# A nanobody against an acyl carrier protein

A methionine, oily and flexible, sits among glutamates and lysines on a helix of the target, an acyl carrier protein from Bacteroidota. With a nearby leucine, it forms a small hydrophobic patch on an otherwise highly charged surface.

Target sequence: MNNIGEFISTLETEFDELAPGTLKPETKFNDLDEWSSMYSLIIIALIDTEYEVTISGEDLMSISKVEELYEMVKLRMKQ

Starting nanobody: EVQLVESGGGVVQPGGSLRLSCAASGFTFSDYVMSWVRQAPGKGPEWVSSIFPKGNLTYYADSVKGRFTISRDNSKNTLYLQMNSLRPEDTALYYCARESKYYVDDYDKSSQGTLVTVSS

This is the structural model for those sequences.
Amino acid sequence: MNNIGEFISTLETEFDELAPGTLKPETKFNDLDEWSSMYSLIIIALIDTEYEVTISGEDLMSISKVEELYEMVKLRMKQ
Amino acid sequence: EVQLVESGGGVVQPGGSLRLSCAASGFTFSDYVMSWVRQAPGKGPEWVSSIFPKGNLTYYADSVKGRFTISRDNSKNTLYLQMNSLRPEDTALYYCARESKYYVDDYDKSSQGTLVTVSS
Repeated sequence: MNNIGEFISTLETEFDELAPGTLKPETKFNDLDEWSSMYSLIIIALIDTEYEVTISGEDLMSISKVEELYEMVKLRMKQ
Repeated sequence: EVQLVESGGGVVQPGGSLRLSCAASGFTFSDYVMSWVRQAPGKGPEWVSSIFPKGNLTYYADSVKGRFTISRDNSKNTLYLQMNSLRPEDTALYYCARESKYYVDDYDKSSQGTLVTVSS
């Protein structure tokens, strides 16, 4: 991924419920009506598949916004 | 104007310690991931460490894990790097950088750098 826009597009593509342009960097995951523990599992699998980065449920609990997930993935790609 | 001003560099013996500081101004410091980067003579820039806006998450290059500690004080707009157990290979120009919120592998502001020399 080269920027947050590409990251957001990847997330929006994975979830049929999310039309393009629905997610913004400042969007909180808990503000999405469809957000559930199932979505957390899907996010973890997506990040592992697309970026070869391992994140845990606890990692997701430490953040709230799309931009924070982006920064976490970006930094773990550096490690 | 966005400014990052680092301090704390110098000459130290192997096994010694130094603490670097980076004073930030002209932006909302607590909104940004902050990083330390170093550049050894004749080499390209090497990422050293990063810290999340709230200070709750920290990340380190393998070469410095267990020896360096990144921290921040958002009330003082200051970033720190505590460097312990220093080795000659840690000799480099160290600078702090503000990570771009929007682009990967981009620092949209960097300090000038402070020289750290580790020699006997």

All structures and binding outcomes here were predicted by computer, and none was measured. Residues are numbered sequentially along each chain, without an antibody numbering scheme.

At the start, binder Phe52 lay against that methionine and leucine, Met72 and Leu75. Binder Tyr59 covered the target's C-terminal end, while the binder loop beginning around Glu99 reached toward its N-terminus.

Candidate 1. T58I and K101L, applied to the starting nanobody, yielded a binder predicted to be about equivalent. Binder position 58 had no lasting contact with either side chain. Leu101 settled against target Ile4, Glu67, Tyr70 and Glu71, which the lysine had only grazed, and made a backbone hydrogen bond with Ile4. Binder Tyr102 lost its own bond to that residue, so gains and losses may have cancelled. Neither change was kept.

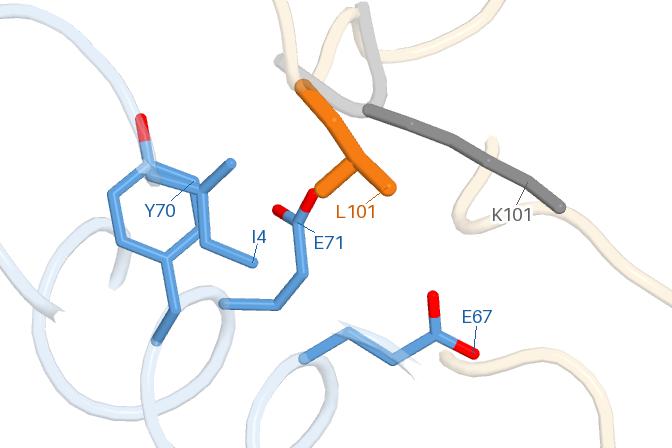
K101L, with the old side chain in gray, the new one in orange, and target Ile4, Glu67, Tyr70 and Glu71 in blue. The close-ups each come from a single predicted structure, whose polar contacts are dashed; some don't hold up in repeat predictions, and the text doesn't count them.

Candidate 2. The Y59D change severely compromised predicted affinity and was dropped. Binder Tyr59 had rested on target Leu75, Arg76 and Gln79, whereas the variant could not be placed reliably on the target. A short, charged aspartate probably could not replace the ring's broad surface, even with an arginine nearby.

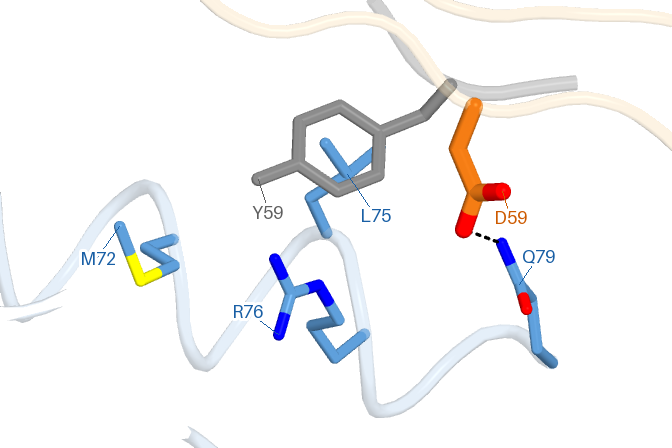
Y59D beside target Met72, Leu75, Arg76 and Gln79.

Candidate 3. For the S100R variant, the computed strength of binding persisted. Binder Ser100 had made a backbone hydrogen bond to target Lys74, which the arginine merely brushed. Binder Tyr102 and Tyr103 gained hydrogen bonds to target Glu67 and Lys74, respectively, suggesting that the loop could compensate. The starting nanobody remained the best design so far.

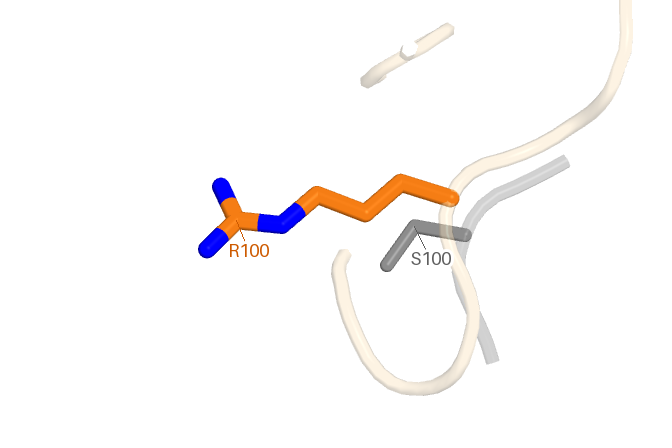
S100R, with no target residue near enough to be drawn.

Candidate 4. F52Y with E99M seemed to diminish predicted affinity greatly, leaving no trustworthy bound structure. Binder Phe52 had touched target Glu68, Glu71, Met72 and Leu75, and binder Glu99 had formed salt bridges with target Lys74 and Lys78. Either a hydroxyl on the oily patch or the loss of charge pairing could have been responsible. Both changes were discarded.

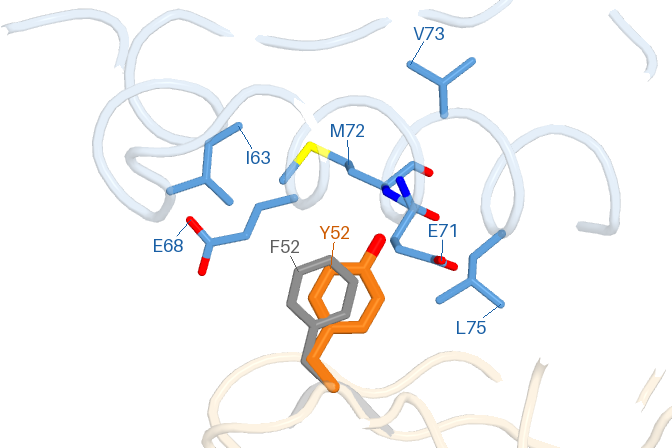
F52Y, laid onto the earlier design's pose, among target Ile63, Glu68, Glu71, Met72 and Leu75.

Candidate 5. With V33L and K54A in place, predicted binding rose. Binder Val33 had reached only target Glu71, while the longer leucine also reached Leu75. Binder Lys54 had skimmed target Ser62 and Glu68, and alanine made no consistent contact. Binder Glu99 also ceased to crowd the like charge of target Glu71. Fuller coverage of the hydrophobic patch is a plausible reason, though neither change was tested alone. Both entered the best design so far.

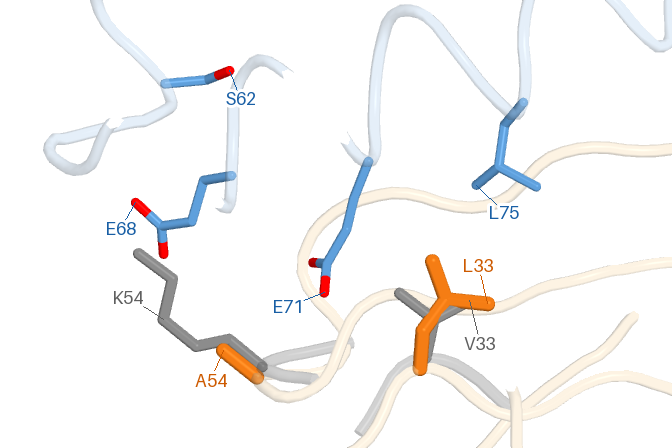
V33L and K54A with target Ser62, Glu68, Glu71 and Leu75.

Candidate 6. L57F and V104D, applied to this new design, yielded a tighter predicted binder, and both were carried forward. Binder Leu57 had hardly reached the target, but the phenylalanine ring lay against target Asp59, Ser62 and Met72. Binder Asp104 gave up the valine's packing on target Met1, Asn2, Tyr70 and Lys74. Elsewhere, binder Tyr59 gained a hydrogen bond to target Arg76, while binder Glu99 lost its salt bridge to target Lys78. The benefit may have come from the larger ring, the more polar loop, or both.

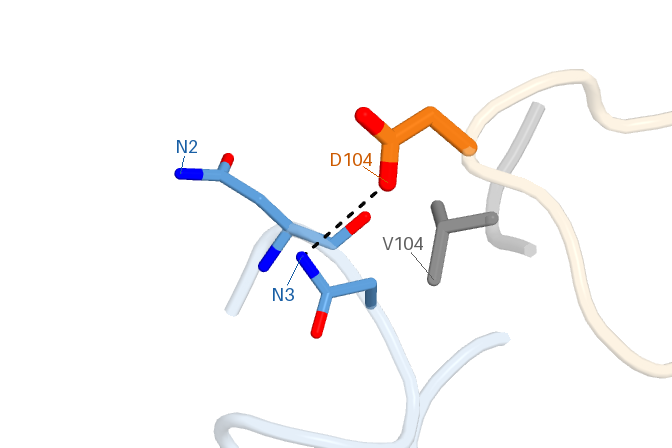
V104D near target Asn2 and Asn3, with the old binder laid onto the new pose.

Candidate 7. The F52Y and F57L changes badly compromised expected affinity and were rejected. Both binder phenylalanines had leaned on target Met72, and without them no dependable complex emerged. Tyrosine at 52 had now appeared in two large losses, which cast suspicion on its hydroxyl, although each time it had a companion change.

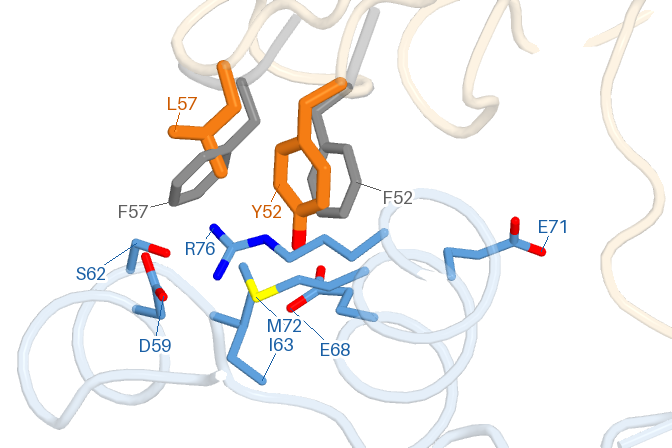
F52Y and F57L with target Asp59, Ser62, Glu71 and Met72 and their neighbors.

Candidate 8. For the S100E and D104N variant, the modelled strength of binding held steady, and neither change was adopted. Binder Glu100 made a backbone hydrogen bond to target Lys74, where the serine by now had no stable contact. Binder Asn104, unlike the nearly detached aspartate, hydrogen-bonded with target Met1, Asn2 and Tyr70. Exposed hydrogen bonds often merely replace bonds to water, which may be why these brought no evident gain.

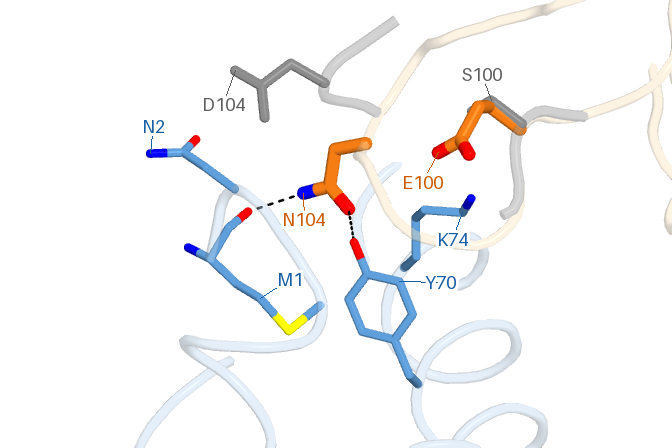
D104N and S100E with target Met1, Asn2, Tyr70 and Lys74, the old binder laid onto the new pose.

Candidate 9. L33Y seemed to enhance predicted affinity, and it joined the best design so far. Binder Leu33 had touched target Glu71 and Leu75. Tyrosine kept the first contact and traded the second for packing and a hydrogen bond with target Glu67. Binder Tyr103 also gained contact with target Ile4 and Glu67. Tyrosine probably suited this acidic stretch because its ring can lie along glutamate side chains while its hydroxyl donates a hydrogen bond.

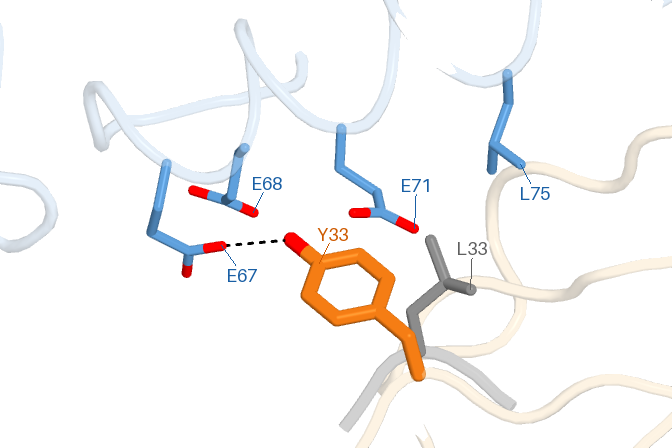
L33Y beside target Glu67, Glu68, Glu71 and Leu75.

Candidate 10. With F52W and F57L in place, computed binding fell steeply, so the pair was set aside. Binder Trp52 kept the contacts with target Glu71 and Met72 and added Glu68. Binder Leu57 only grazed Met72, where the phenylalanine had packed against both it and target Ser62. Hydrogen bonds from binder Tyr59 and Tyr60 to target Arg76 and Gln79 disappeared, suggesting that reshaping the center had unsettled the edge.

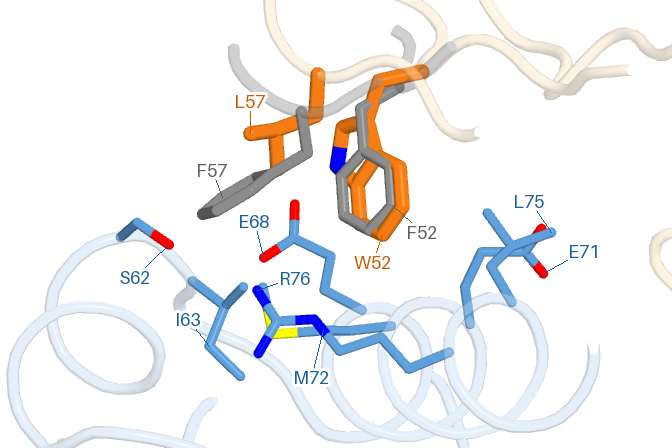
F52W and F57L among target Ser62, Glu68, Glu71, Met72 and Arg76.

Candidate 11. D104V, restoring the original residue, yielded a looser predicted binder, and aspartate stayed. Binder Asp104 had no persistent contact at this stage. Valine gained one with target Tyr70, but binder Tyr103 lost its packing on target Ile4 and Glu67. A polar residue at 104 may have helped indirectly, by leaving its neighbor free to settle on the target.

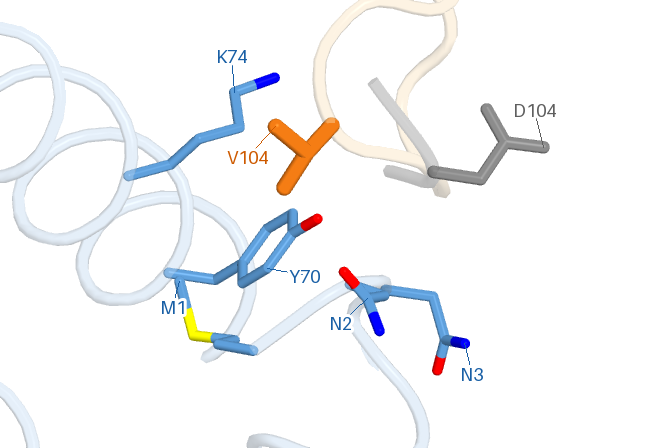
D104V with target Met1, Asn2, Asn3, Tyr70 and Lys74, the old binder laid onto the new pose.

Candidate 12. The N56H and E99L changes sharply compromised predicted affinity, gave no credible binding arrangement and were dropped. Binder Asn56 had only a glancing contact with target Ser62, whereas binder Glu99 had held a salt bridge to target Lys74. Losing that bridge was the more obvious suspect, but the histidine could not be cleared.

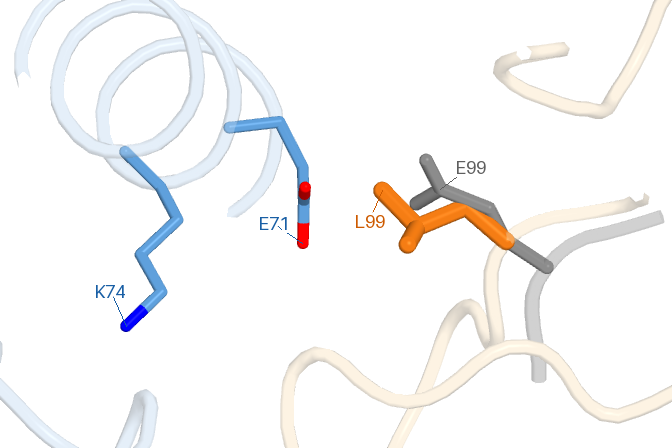
E99L next to target Glu71 and Lys74.

Candidate 13. For the P53R variant, the expected strength of binding shrank dramatically, and proline was retained. Binder Pro53 had made no regular contact. Arginine formed a salt bridge with target Glu67, but binder Tyr33 lost its packing on that same residue. The arginine may have competed with the tyrosine, or the rigid proline may have been needed to shape the loop carrying binder Phe52.

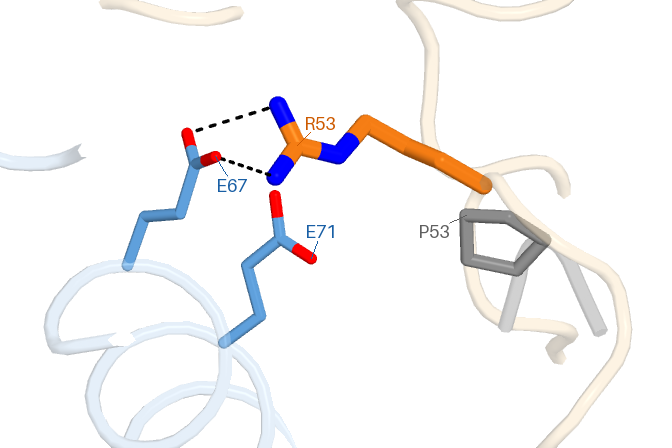
P53R with target Glu67 and Glu71.

Candidate 14. Y33H with Y102D appeared to diminish modelled affinity, and neither was kept. Binder His33 preserved the hydrogen bond to target Glu67 and the contact with Glu71, but neither it nor binder Tyr103 packed against Glu67 any longer. Binder Asp102 lost the tyrosine's faint touch on target Ile4. The smaller ring at 33 or the added negative charge near an acidic surface could each explain the decline.

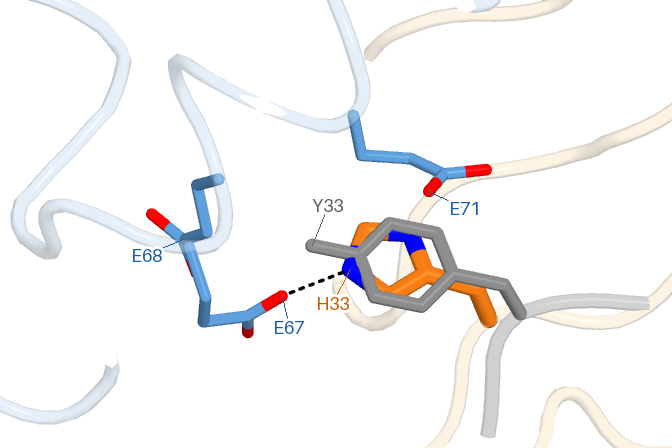
Y33H beside target Glu67, Glu68 and Glu71.

Candidate 15. With E99D in place, predicted binding fell, so binder Glu99 remained. Aspartate, one methylene shorter, lost the salt bridge to target Lys74 yet stayed near the like charge of target Glu71. Binder Tyr103 also lost its packing on target Glu67. Because the charge was unchanged, this candidate suggested that reach mattered at position 99.

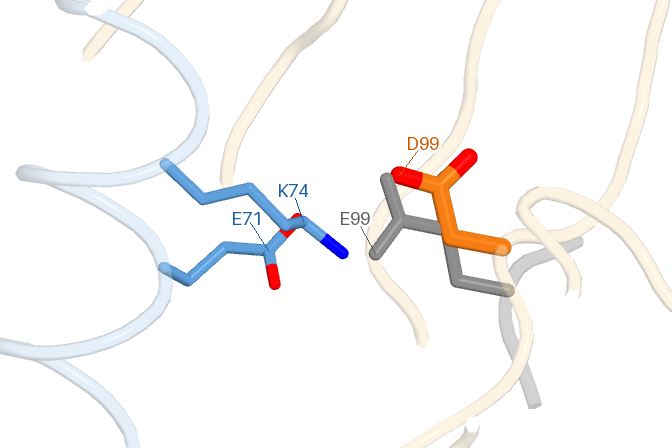
E99D with target Glu71 and Lys74.

Candidate 16. F52W, applied alone, yielded a far looser predicted binder and was rejected. Binder Trp52 added target Ile63 and Glu68 to the phenylalanine's contacts with Glu71 and Met72. However, binder Trp47 came off target Leu75, and binder Tyr59 lost its hydrogen bond to target Arg76. The bulkier ring probably propped the surfaces apart, and it needed no help from F57L to cause a large loss.

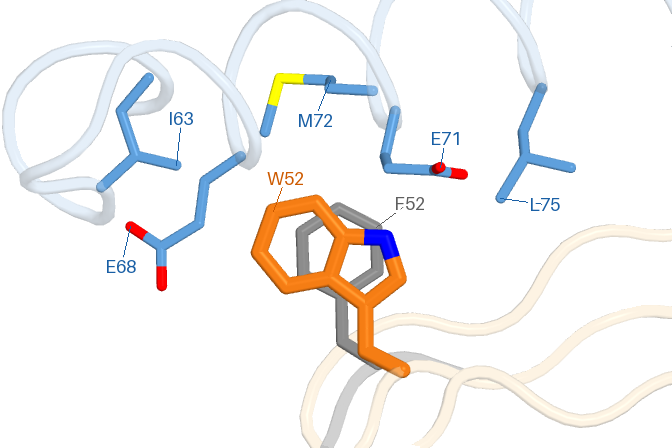
F52W among target Ile63, Glu68, Glu71, Met72 and Leu75.

Candidate 17. The T58G and Y59N changes heavily compromised computed affinity, left the binder without a reliable placement and were discarded. Binder Thr58 had scarcely met target Gln79, while binder Tyr59 had covered target Leu75, Arg76 and Gln79 and hydrogen-bonded to the arginine. Glycine may have loosened the backbone, but the result echoed Y59D, where a small polar residue also replaced the ring.

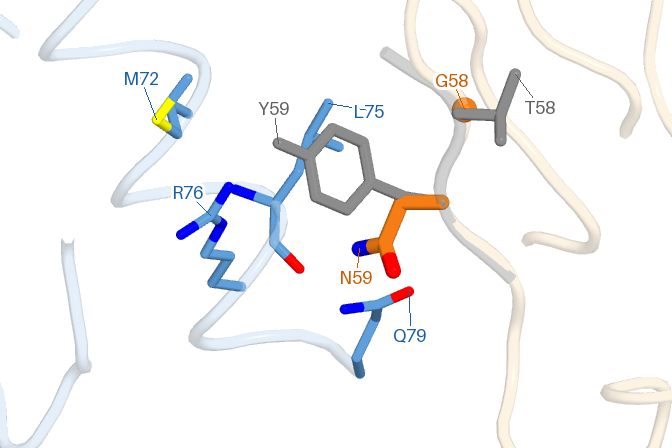
Y59N and T58G, laid onto the earlier design's pose, with target Met72, Leu75, Arg76 and Gln79.

Candidate 18. For the F52W and Y103N variant, the predicted strength of binding shrank greatly, and neither change was taken up. Binder Trp52 again spread onto target Ile63 and Glu68, with the same losses at binder Trp47 and Tyr59. Binder Asn103 kept none of the tyrosine's contacts with target Ile4, Pro25, Glu67 and Tyr70. Since F52W alone had been so damaging, the cost of Y103N could not be separated out.

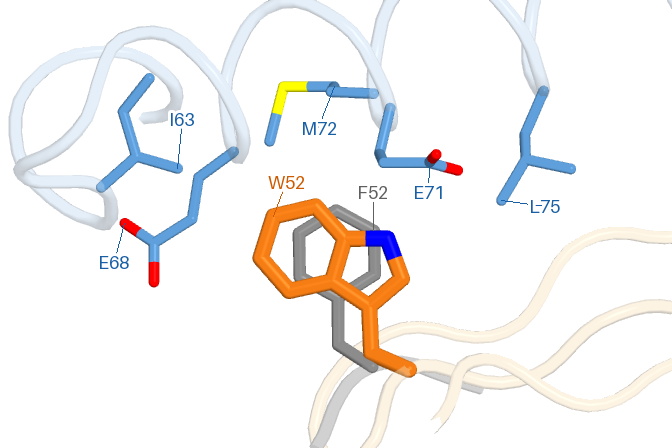
F52W in this variant, with target Ile63, Glu68, Glu71, Met72 and Leu75.

The best design overall was candidate 9, which differed from the start by V33Y, K54A, L57F and V104D. It was predicted to bind far better than the starting nanobody, with moderate confidence in its modelled interface.

Final sequence: EVQLVESGGGVVQPGGSLRLSCAASGFTFSDYYMSWVRQAPGKGPEWVSSIFPAGNFTYYADSVKGRFTISRDNSKNTLYLQMNSLRPEDTALYYCARESKYYDDDYDKSSQGTLVTVSS

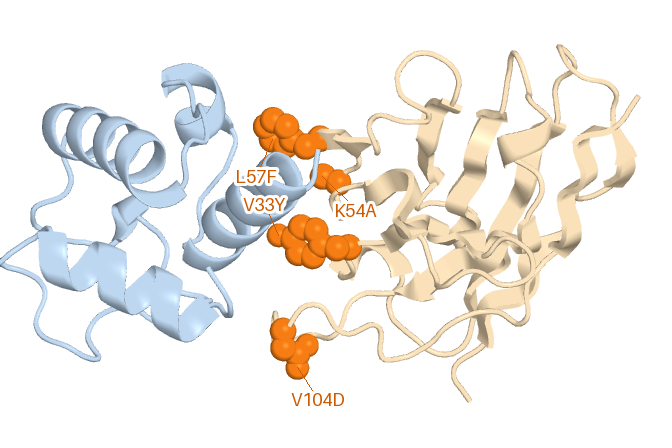
The whole final complex, with the target in pale blue, the binder in pale orange and the side chains that differ from the start as orange spheres.

For this target, the predictions favored aromatic side chains of well-matched size around its Met72 and Leu75. On the binder, that meant phenylalanine at 52 and tyrosine at 59, supported by Trp47 and Phe57, although the contribution of Phe57 was never isolated. Along target Glu67 and Glu71, they favored tyrosine at binder position 33, which offered both packing and a hydrogen bond, with binder Tyr103 making broad contact alongside it. They also preferred a glutamate at binder position 99, long enough to reach target Lys74, and a polar residue at 104.

The predictions argued against tryptophan at binder position 52 and, less certainly, tyrosine there. They also disfavored small polar residues at 59, arginine in place of Pro53, valine at 104, and a shorter or probably an uncharged side chain at 99. A new contact tended not to pay when it came at the expense of those its neighbors already made.